# A minibinder against the strand edge of a halobacterial UspA-like protein

The binder covers the exposed edge of a β-strand, a largely nonpolar patch between that strand and a neighbouring helix, and a charged loop leading into the strand. This surface belongs to the target, a universal stress protein (UspA-like) from Halobacteria.

Target sequence: MYDEILVPTDGSEAVETAIEHAFDLAATYDATVHALYVVDDTYGGAGLMGVDAQDTVSELRTMGEEAVDTIATRGEDRGLTVETAVNEGLPHEGILDYADDNGIDLLVMSSRGRSGVSRFVFGSVTERVVRLSDRPVLVVSRDVTDE

Starting minibinder, 81 residues: RRLSAIEQAQLLIEQFRFGRDHPERRAGVRIHISIKDPSLIEALAKVFGDSEDGRYSFDFDDGEIDYDEFIEKLEEVVRQQ

Backbone model:
């Protein structure tokens, strides 16, 4: 029986299929949806120096807050309970730590289904979460007809 | 907190129950779990075949899954713990 379902988001359209599937599951099991955005604070390492790196992280945090709030509004409009969180750190570690700390029963994540785009949130992040999670990770494929 | 081998098996049983009971929600869905307990890995290999470093993946869109059989086999594994 699922009580707590985690949907990590990077704010991109690629996560939409995972969000909708998580909402369907939550409605079926009367579960709480957790929308989590992890601000990757390592972006300031390569090619950025000092204050510019901090401005980038702050902007990403604001975007993450907007992304999870939008998901919460959508879920609540459907009668679901949605909790939101924005953390900073390595995305896969932030996701796994959140799952452990909040008793997550199921992670729902998106797969691009393609190898050509390397992004920390749904490319390498999904692979690392899948590899390391001791909780089930439900990976929902997006139908990408142009690939 | 880290899940025990029994807790991992129980969550996996719930996933196969969901796939059994909701065939209309199988499309585009793949389930992944990483298992490190050697005893559970050995037991699951008898049901699902060999894993890649304790990593299991099940494509619910694959017509080869016998959901009732997989649930029964997993329940037997849990009982033997």

The binder's first strand pairs with the backbone of target V137 and V139, its first helix lies across target Y2, L25 and Y29, and its N-terminus reaches target D134 and R135. Nothing here is measured: all structures and outcomes come from a structure prediction model.

Each design is made from the running best and compared with it, and its substitutions carry forward only if predicted binding improves.

## The paired strand and the helix beside it

The first design combines S34A and D50S and is predicted to bind more weakly than the start. Binder S34 shares a backbone hydrogen bond with target S133, whereas alanine only grazes that region. Binder position 50 makes no lasting contact with either side chain, so loosening of the strand's end is a plausible cause.

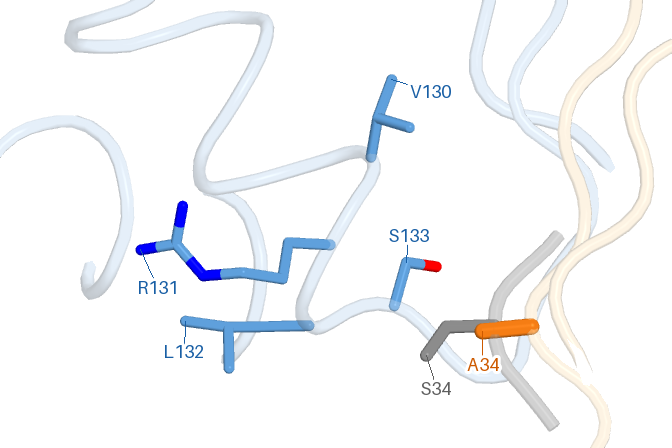
S34A beside target V130, R131 and S133, with the old side chain gray, the new one orange and target residues blue. The close-ups each come from a single predicted structure, whose polar contacts are dashed; some don't hold up in repeat predictions, and the text doesn't count them.

With F18Y and H32Y, predicted affinity increases. The hydroxyl of binder Y18 allows a hydrogen bond to target H21. Binder Y32 keeps the backbone pairing with target V137, and its larger ring reaches F122 as well as V130 and V139. Either change may contribute, and both enter the running best.

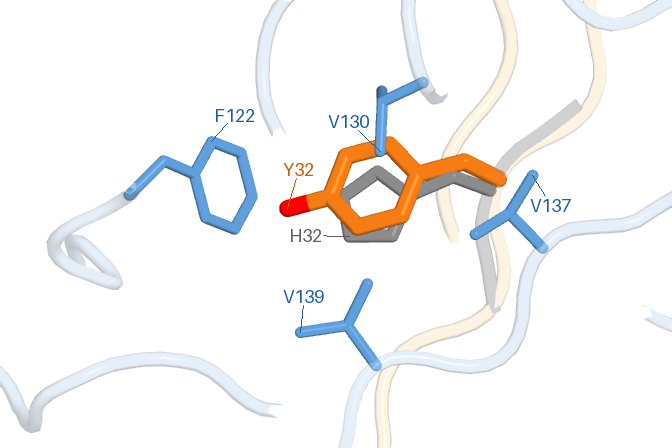
H32Y among target F122, V130, V137 and V139.

Q15L, Y18F and S34N together leave predicted binding about the same. Binder L15 trades a hydrogen bond with target Y2 for nonpolar contact with L106, and binder N34 bonds to the target backbone at V130 and S133 instead of R131. Binder F18 gives up the bond to target H21, suggesting that it is dispensable.

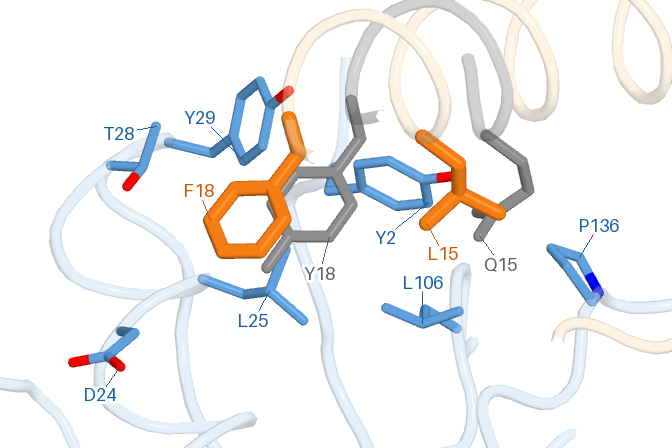
Y18F and Q15L with target Y2, L25, Y29 and L106.

R1Q, Y32H and Y67T bring a large predicted loss. The model cannot place this binder reliably, so contacts offer no explanation. Removing the tyrosine that reaches target F122 is one suspect, although the starting design docks with histidine there.

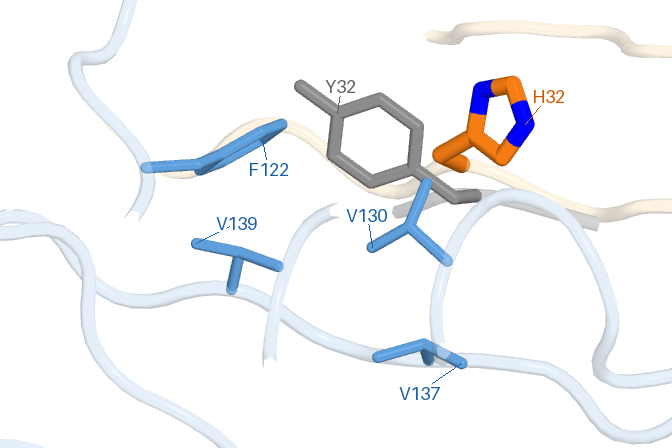
Y32H, laid onto the earlier design's pose, near target F122, V130 and V139.

The design carrying R25M and V29I is less likely to bind, by the model. In the binder loop, methionine loses arginine's hydrogen bond to target T28. Binder I29 adds contact with target H21 and V140, but its neighbours R30 and I31 lose target F120 and P136, perhaps because the strand settles differently.

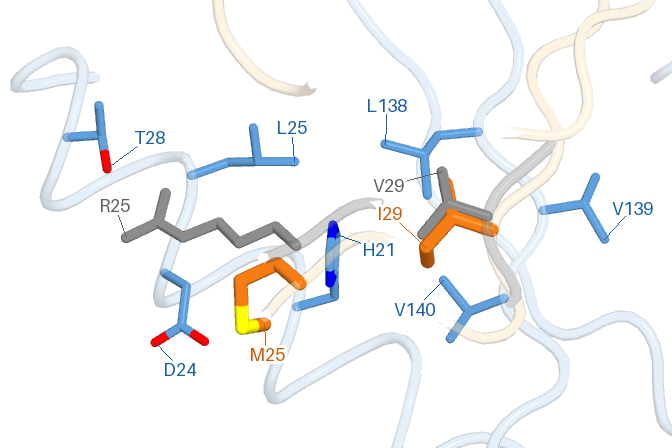
V29I and R25M near target H21, D24, L138 and V140.

Predicted binding is weaker with E14D and S34E. Binder E14 bonds to the backbone of target M1, while the shorter aspartate bonds to Y2 instead. Glutamate at binder position 34 loses serine's bond to target R131. The pose shifts, and hydrogen bonds to target D134 and R135 disappear, which may add to the cost.

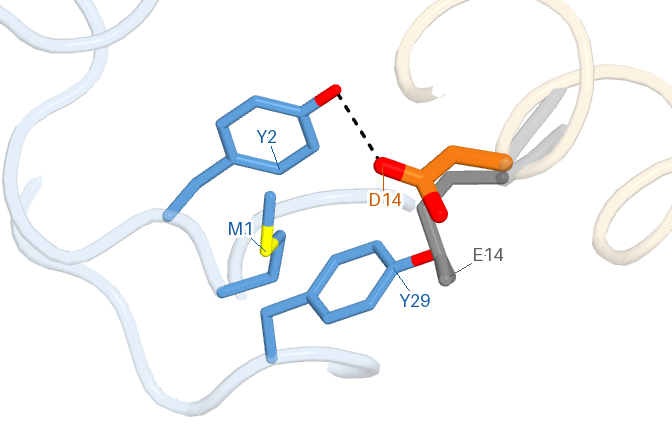
E14D near target M1, Y2 and Y29, with the old binder laid onto the new pose.

For L11Y with R30P, predicted affinity decreases sharply. Proline lacks an amide hydrogen, and the backbone bond from binder position 30 to target V139 is lost. Binder Y11 also leaves leucine's site against target D105 and P136 as the pose shifts. Disrupted strand pairing is a likely contributor.

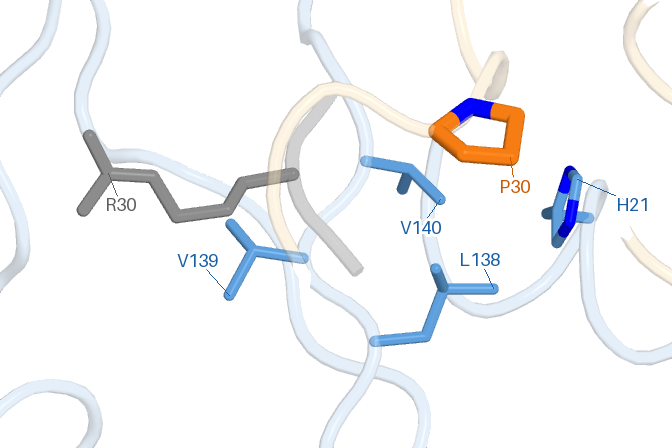
R30P near target H21, L138 and V139, with the old binder laid onto the new pose.

A design with G28I and I33R is predicted to bind far more weakly. Beforehand, binder G28 pairs with the backbone of target S141 and binder I33 only brushes target D134; afterwards, no dependable pose emerges. A branched side chain may not fit where glycine approaches the strand, but the arginine could also be responsible.

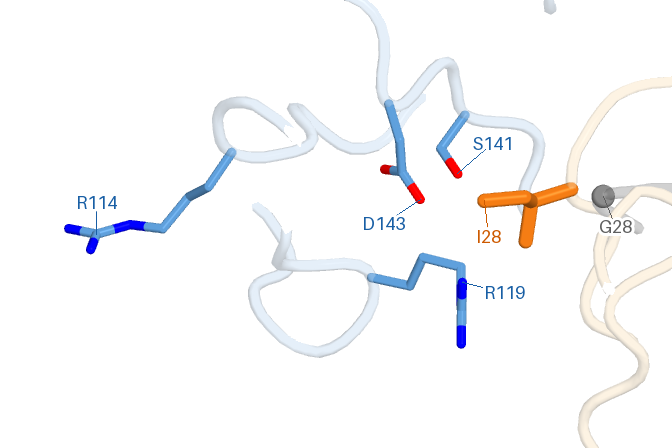
G28I with target R114, R119, S141 and D143.

## The charged loop and the adjoining nonpolar patch

L3R, Y18F and I31M make little difference to predicted affinity. Binder R3 gains a salt bridge with target D105 but sits near the positive R135, so attraction and repulsion may cancel. Binder M31 retains target L138 while losing P136 and V137, and binder F18 again rests against target L25, T28 and Y29.

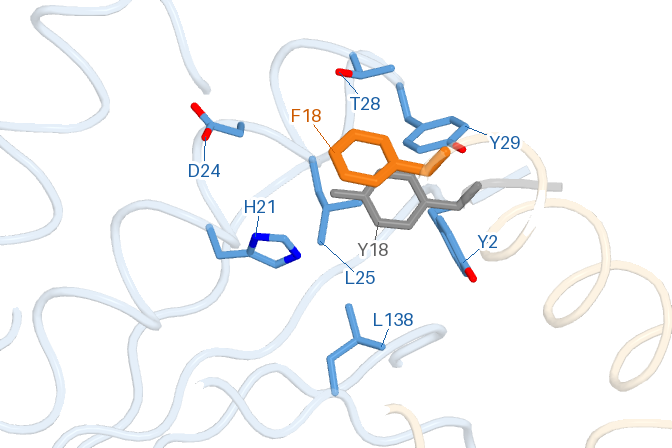
Y18F beside target H21, L25, T28 and Y29.

Predicted binding is essentially unchanged by R2E and I31V. Reversing the charge at binder position 2 removes a salt bridge to target D134, and valine only skims target P136, V137 and L138. New contacts from binder I33 and a backbone bond from binder S34 to target S133 may compensate.

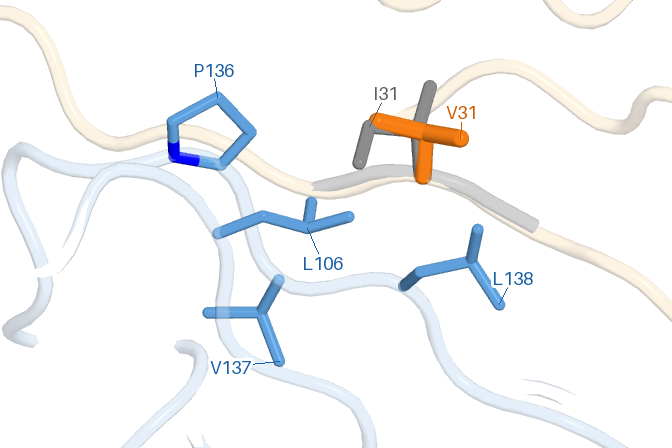
I31V near target L106, P136, V137 and L138.

L3Y, L11V and R30P give a predicted loss. The binder adopts a different pose, with Y3 and V11 against the target's N-terminus instead of its charged loop. Proline once more lacks the bond to target V139, consistent with a need for regular pairing there.

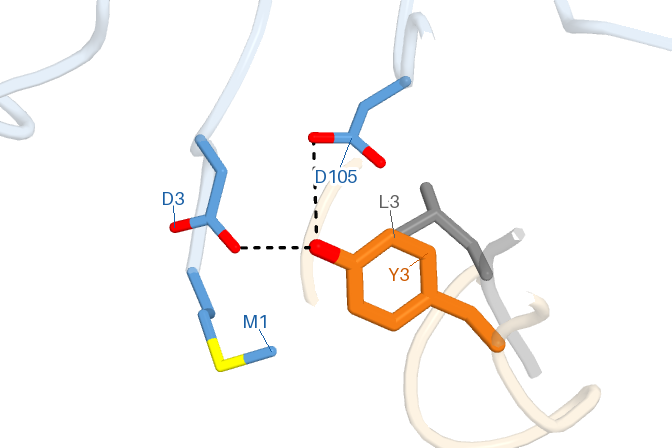
L3Y near target M1, D3 and D105, with the old binder laid onto the new pose.

With Q8R, Q15L and G19H, the binder is predicted to bind more tightly. Binder R8 keeps glutamine's bond to the backbone of target D134 and adds a salt bridge to its carboxylate. Binder L15 meets the nonpolar target L25, and binder H19 touches and hydrogen-bonds to target H21, where glycine has no steady contact. Their contributions cannot be separated, and all three join the running best.

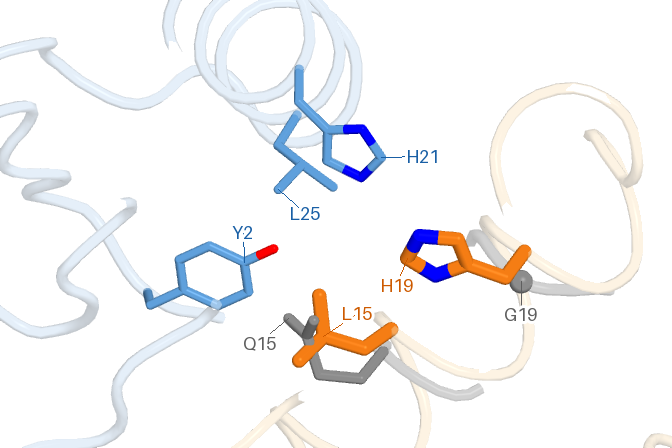
Q15L and G19H near target Y2, H21 and L25, with the old binder laid onto the new pose.

Predicted affinity decreases with I31A and D62A. Binder I31 lies against target V137 and L138, which alanine scarcely reaches, while binder position 62 has no steady contact either way. Since designs with methionine or valine hold level, alanine may be too small, though valine's similarly light contact leaves this uncertain.

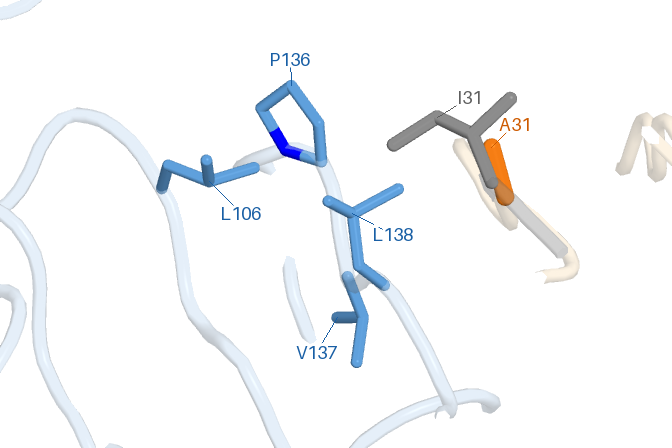
I31A beside target L106, P136, V137 and L138.

## The face of the target helix

R25E and V29W produce no clear change in predicted binding. Glutamate replaces a salt bridge to target D24 with a like-charge encounter. Tryptophan spreads beyond valine's site to target T17, A18 and V108, and this wider packing may offset the repulsion.

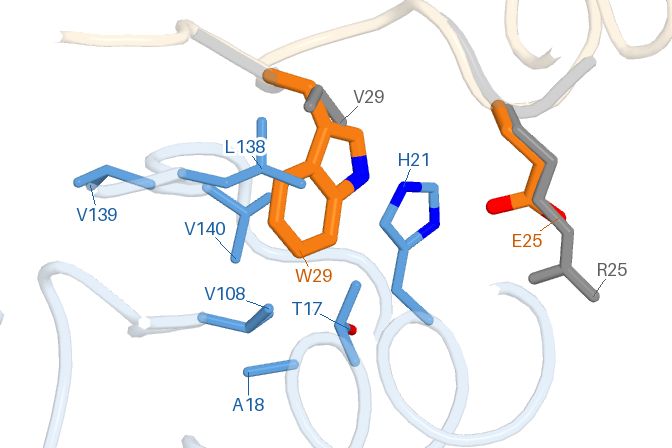
V29W and R25E with target T17, A18, H21, V108 and L138.

Y18R and R30K make the design much less likely to bind, by the model. Binder R18 forms a salt bridge with target D24, but puts a charged side chain in place of a ring beside L25. Binder K30 lacks the backbone bond to target V139. Either loss could outweigh the new ion pair.

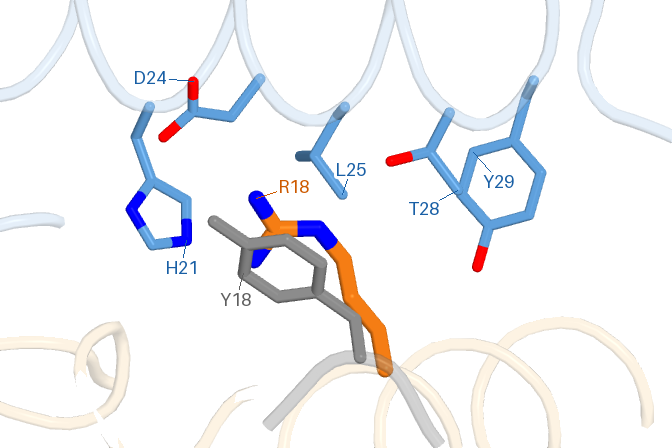
Y18R near target H21, D24, L25 and Y29.

R1Q with Y18F yields a predicted gain. Binder Q1 keeps the backbone hydrogen bond to target R135 while removing a positive charge nearby. Binder F18 touches target T28 and Y29 in addition to D24 and L25. Earlier designs containing Y18F hold level, so the gain may depend on Q1 or on the altered binder helix. Both substitutions pass into the running best.

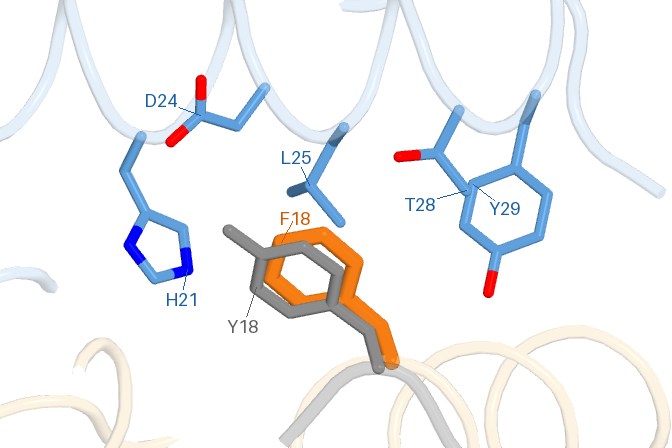
Y18F against target D24, L25, T28 and Y29.

Predicted binding is much weaker with L15F and V29L. Binder F15 leaves target L25 for Y2 and L138, and the binder's N-terminus loses contacts with target D105 and D134. Binder L29 touches the same residues as valine, so the contacts do not reveal its role. Bulk alone at position 29 seems an unlikely cause, given the tryptophan design.

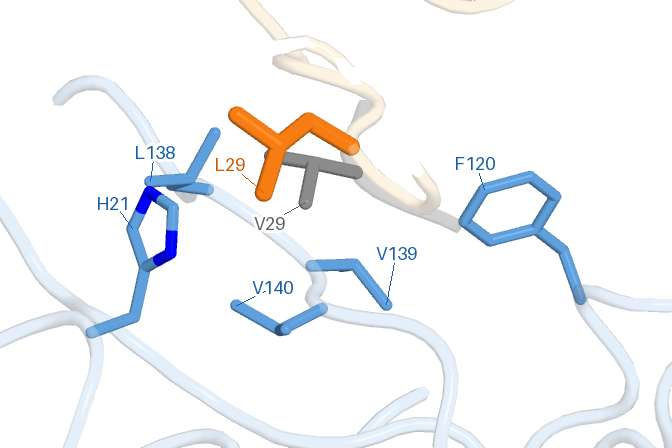
V29L among target H21, L138 and V140.

F18K and R25Q cause a steep fall in predicted affinity. Lysine keeps contact with target L25 and T28 but loses D24 and Y29, and glutamine cannot maintain the salt bridge to target D24. The pose shifts and bonds to target D134 break, suggesting that the ring, the ion pair or both help seat the binder.

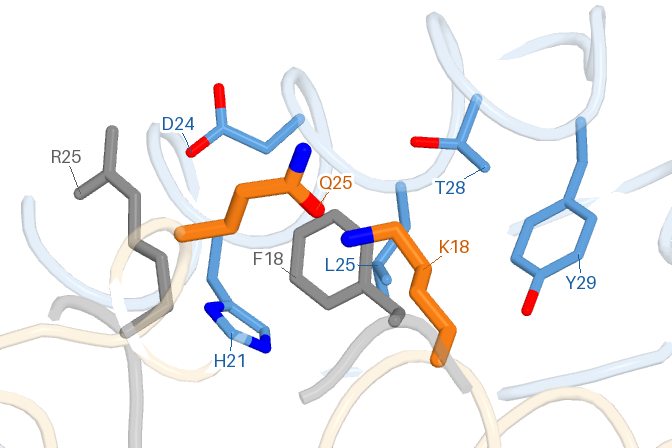
F18K and R25Q near target D24, L25, T28 and Y29.

## The interface as a whole

The best design overall arises from R1Q with Y18F and is predicted to bind far more tightly than the start. It carries R1Q, Q8R, Q15L, G19H and H32Y, with position 18 back at phenylalanine.

Final sequence: QRLSAIERAQLLIELFRFHRDHPERRAGVRIYISIKDPSLIEALAKVFGDSEDGRYSFDFDDGEIDYDEFIEKLEEVVRQQ

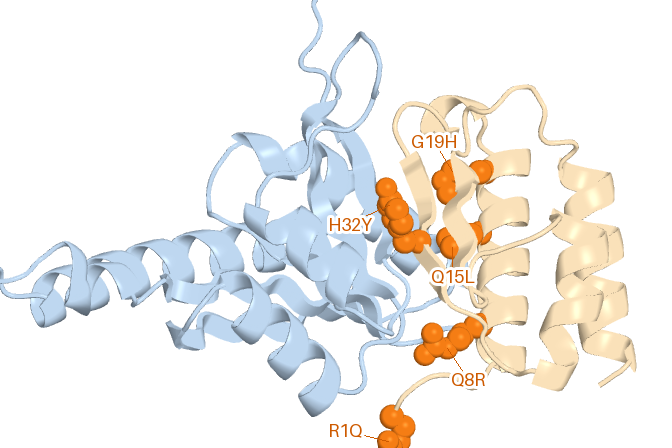
The final complex, with the target pale blue, the binder pale orange and side chains that differ from the start as orange spheres.

Because every design changes several residues, preferences at single positions are inferences. The predictions favor unbroken backbone pairing from binder G28, R30 and Y32 to target S141, V139 and V137. Along that strand, they favor tyrosine at position 32 against target F122 and V130, and a nonpolar side chain larger than alanine at 31. Valine or tryptophan serves at 29, with no simple rule of size.

On the binder helix, they favor an aromatic ring at 18 and leucine at 15 over target L25, glutamate at 14 near target Y2 and Y29, and histidine at 19 against target H21. Binder arginines at 8 and 25 suit the acidic target D134 and D24, although individual salt bridges appear replaceable. The predictions argue against proline in the paired strand, a charged residue at 18 and, more tentatively, bulky replacements for binder G28 or L15.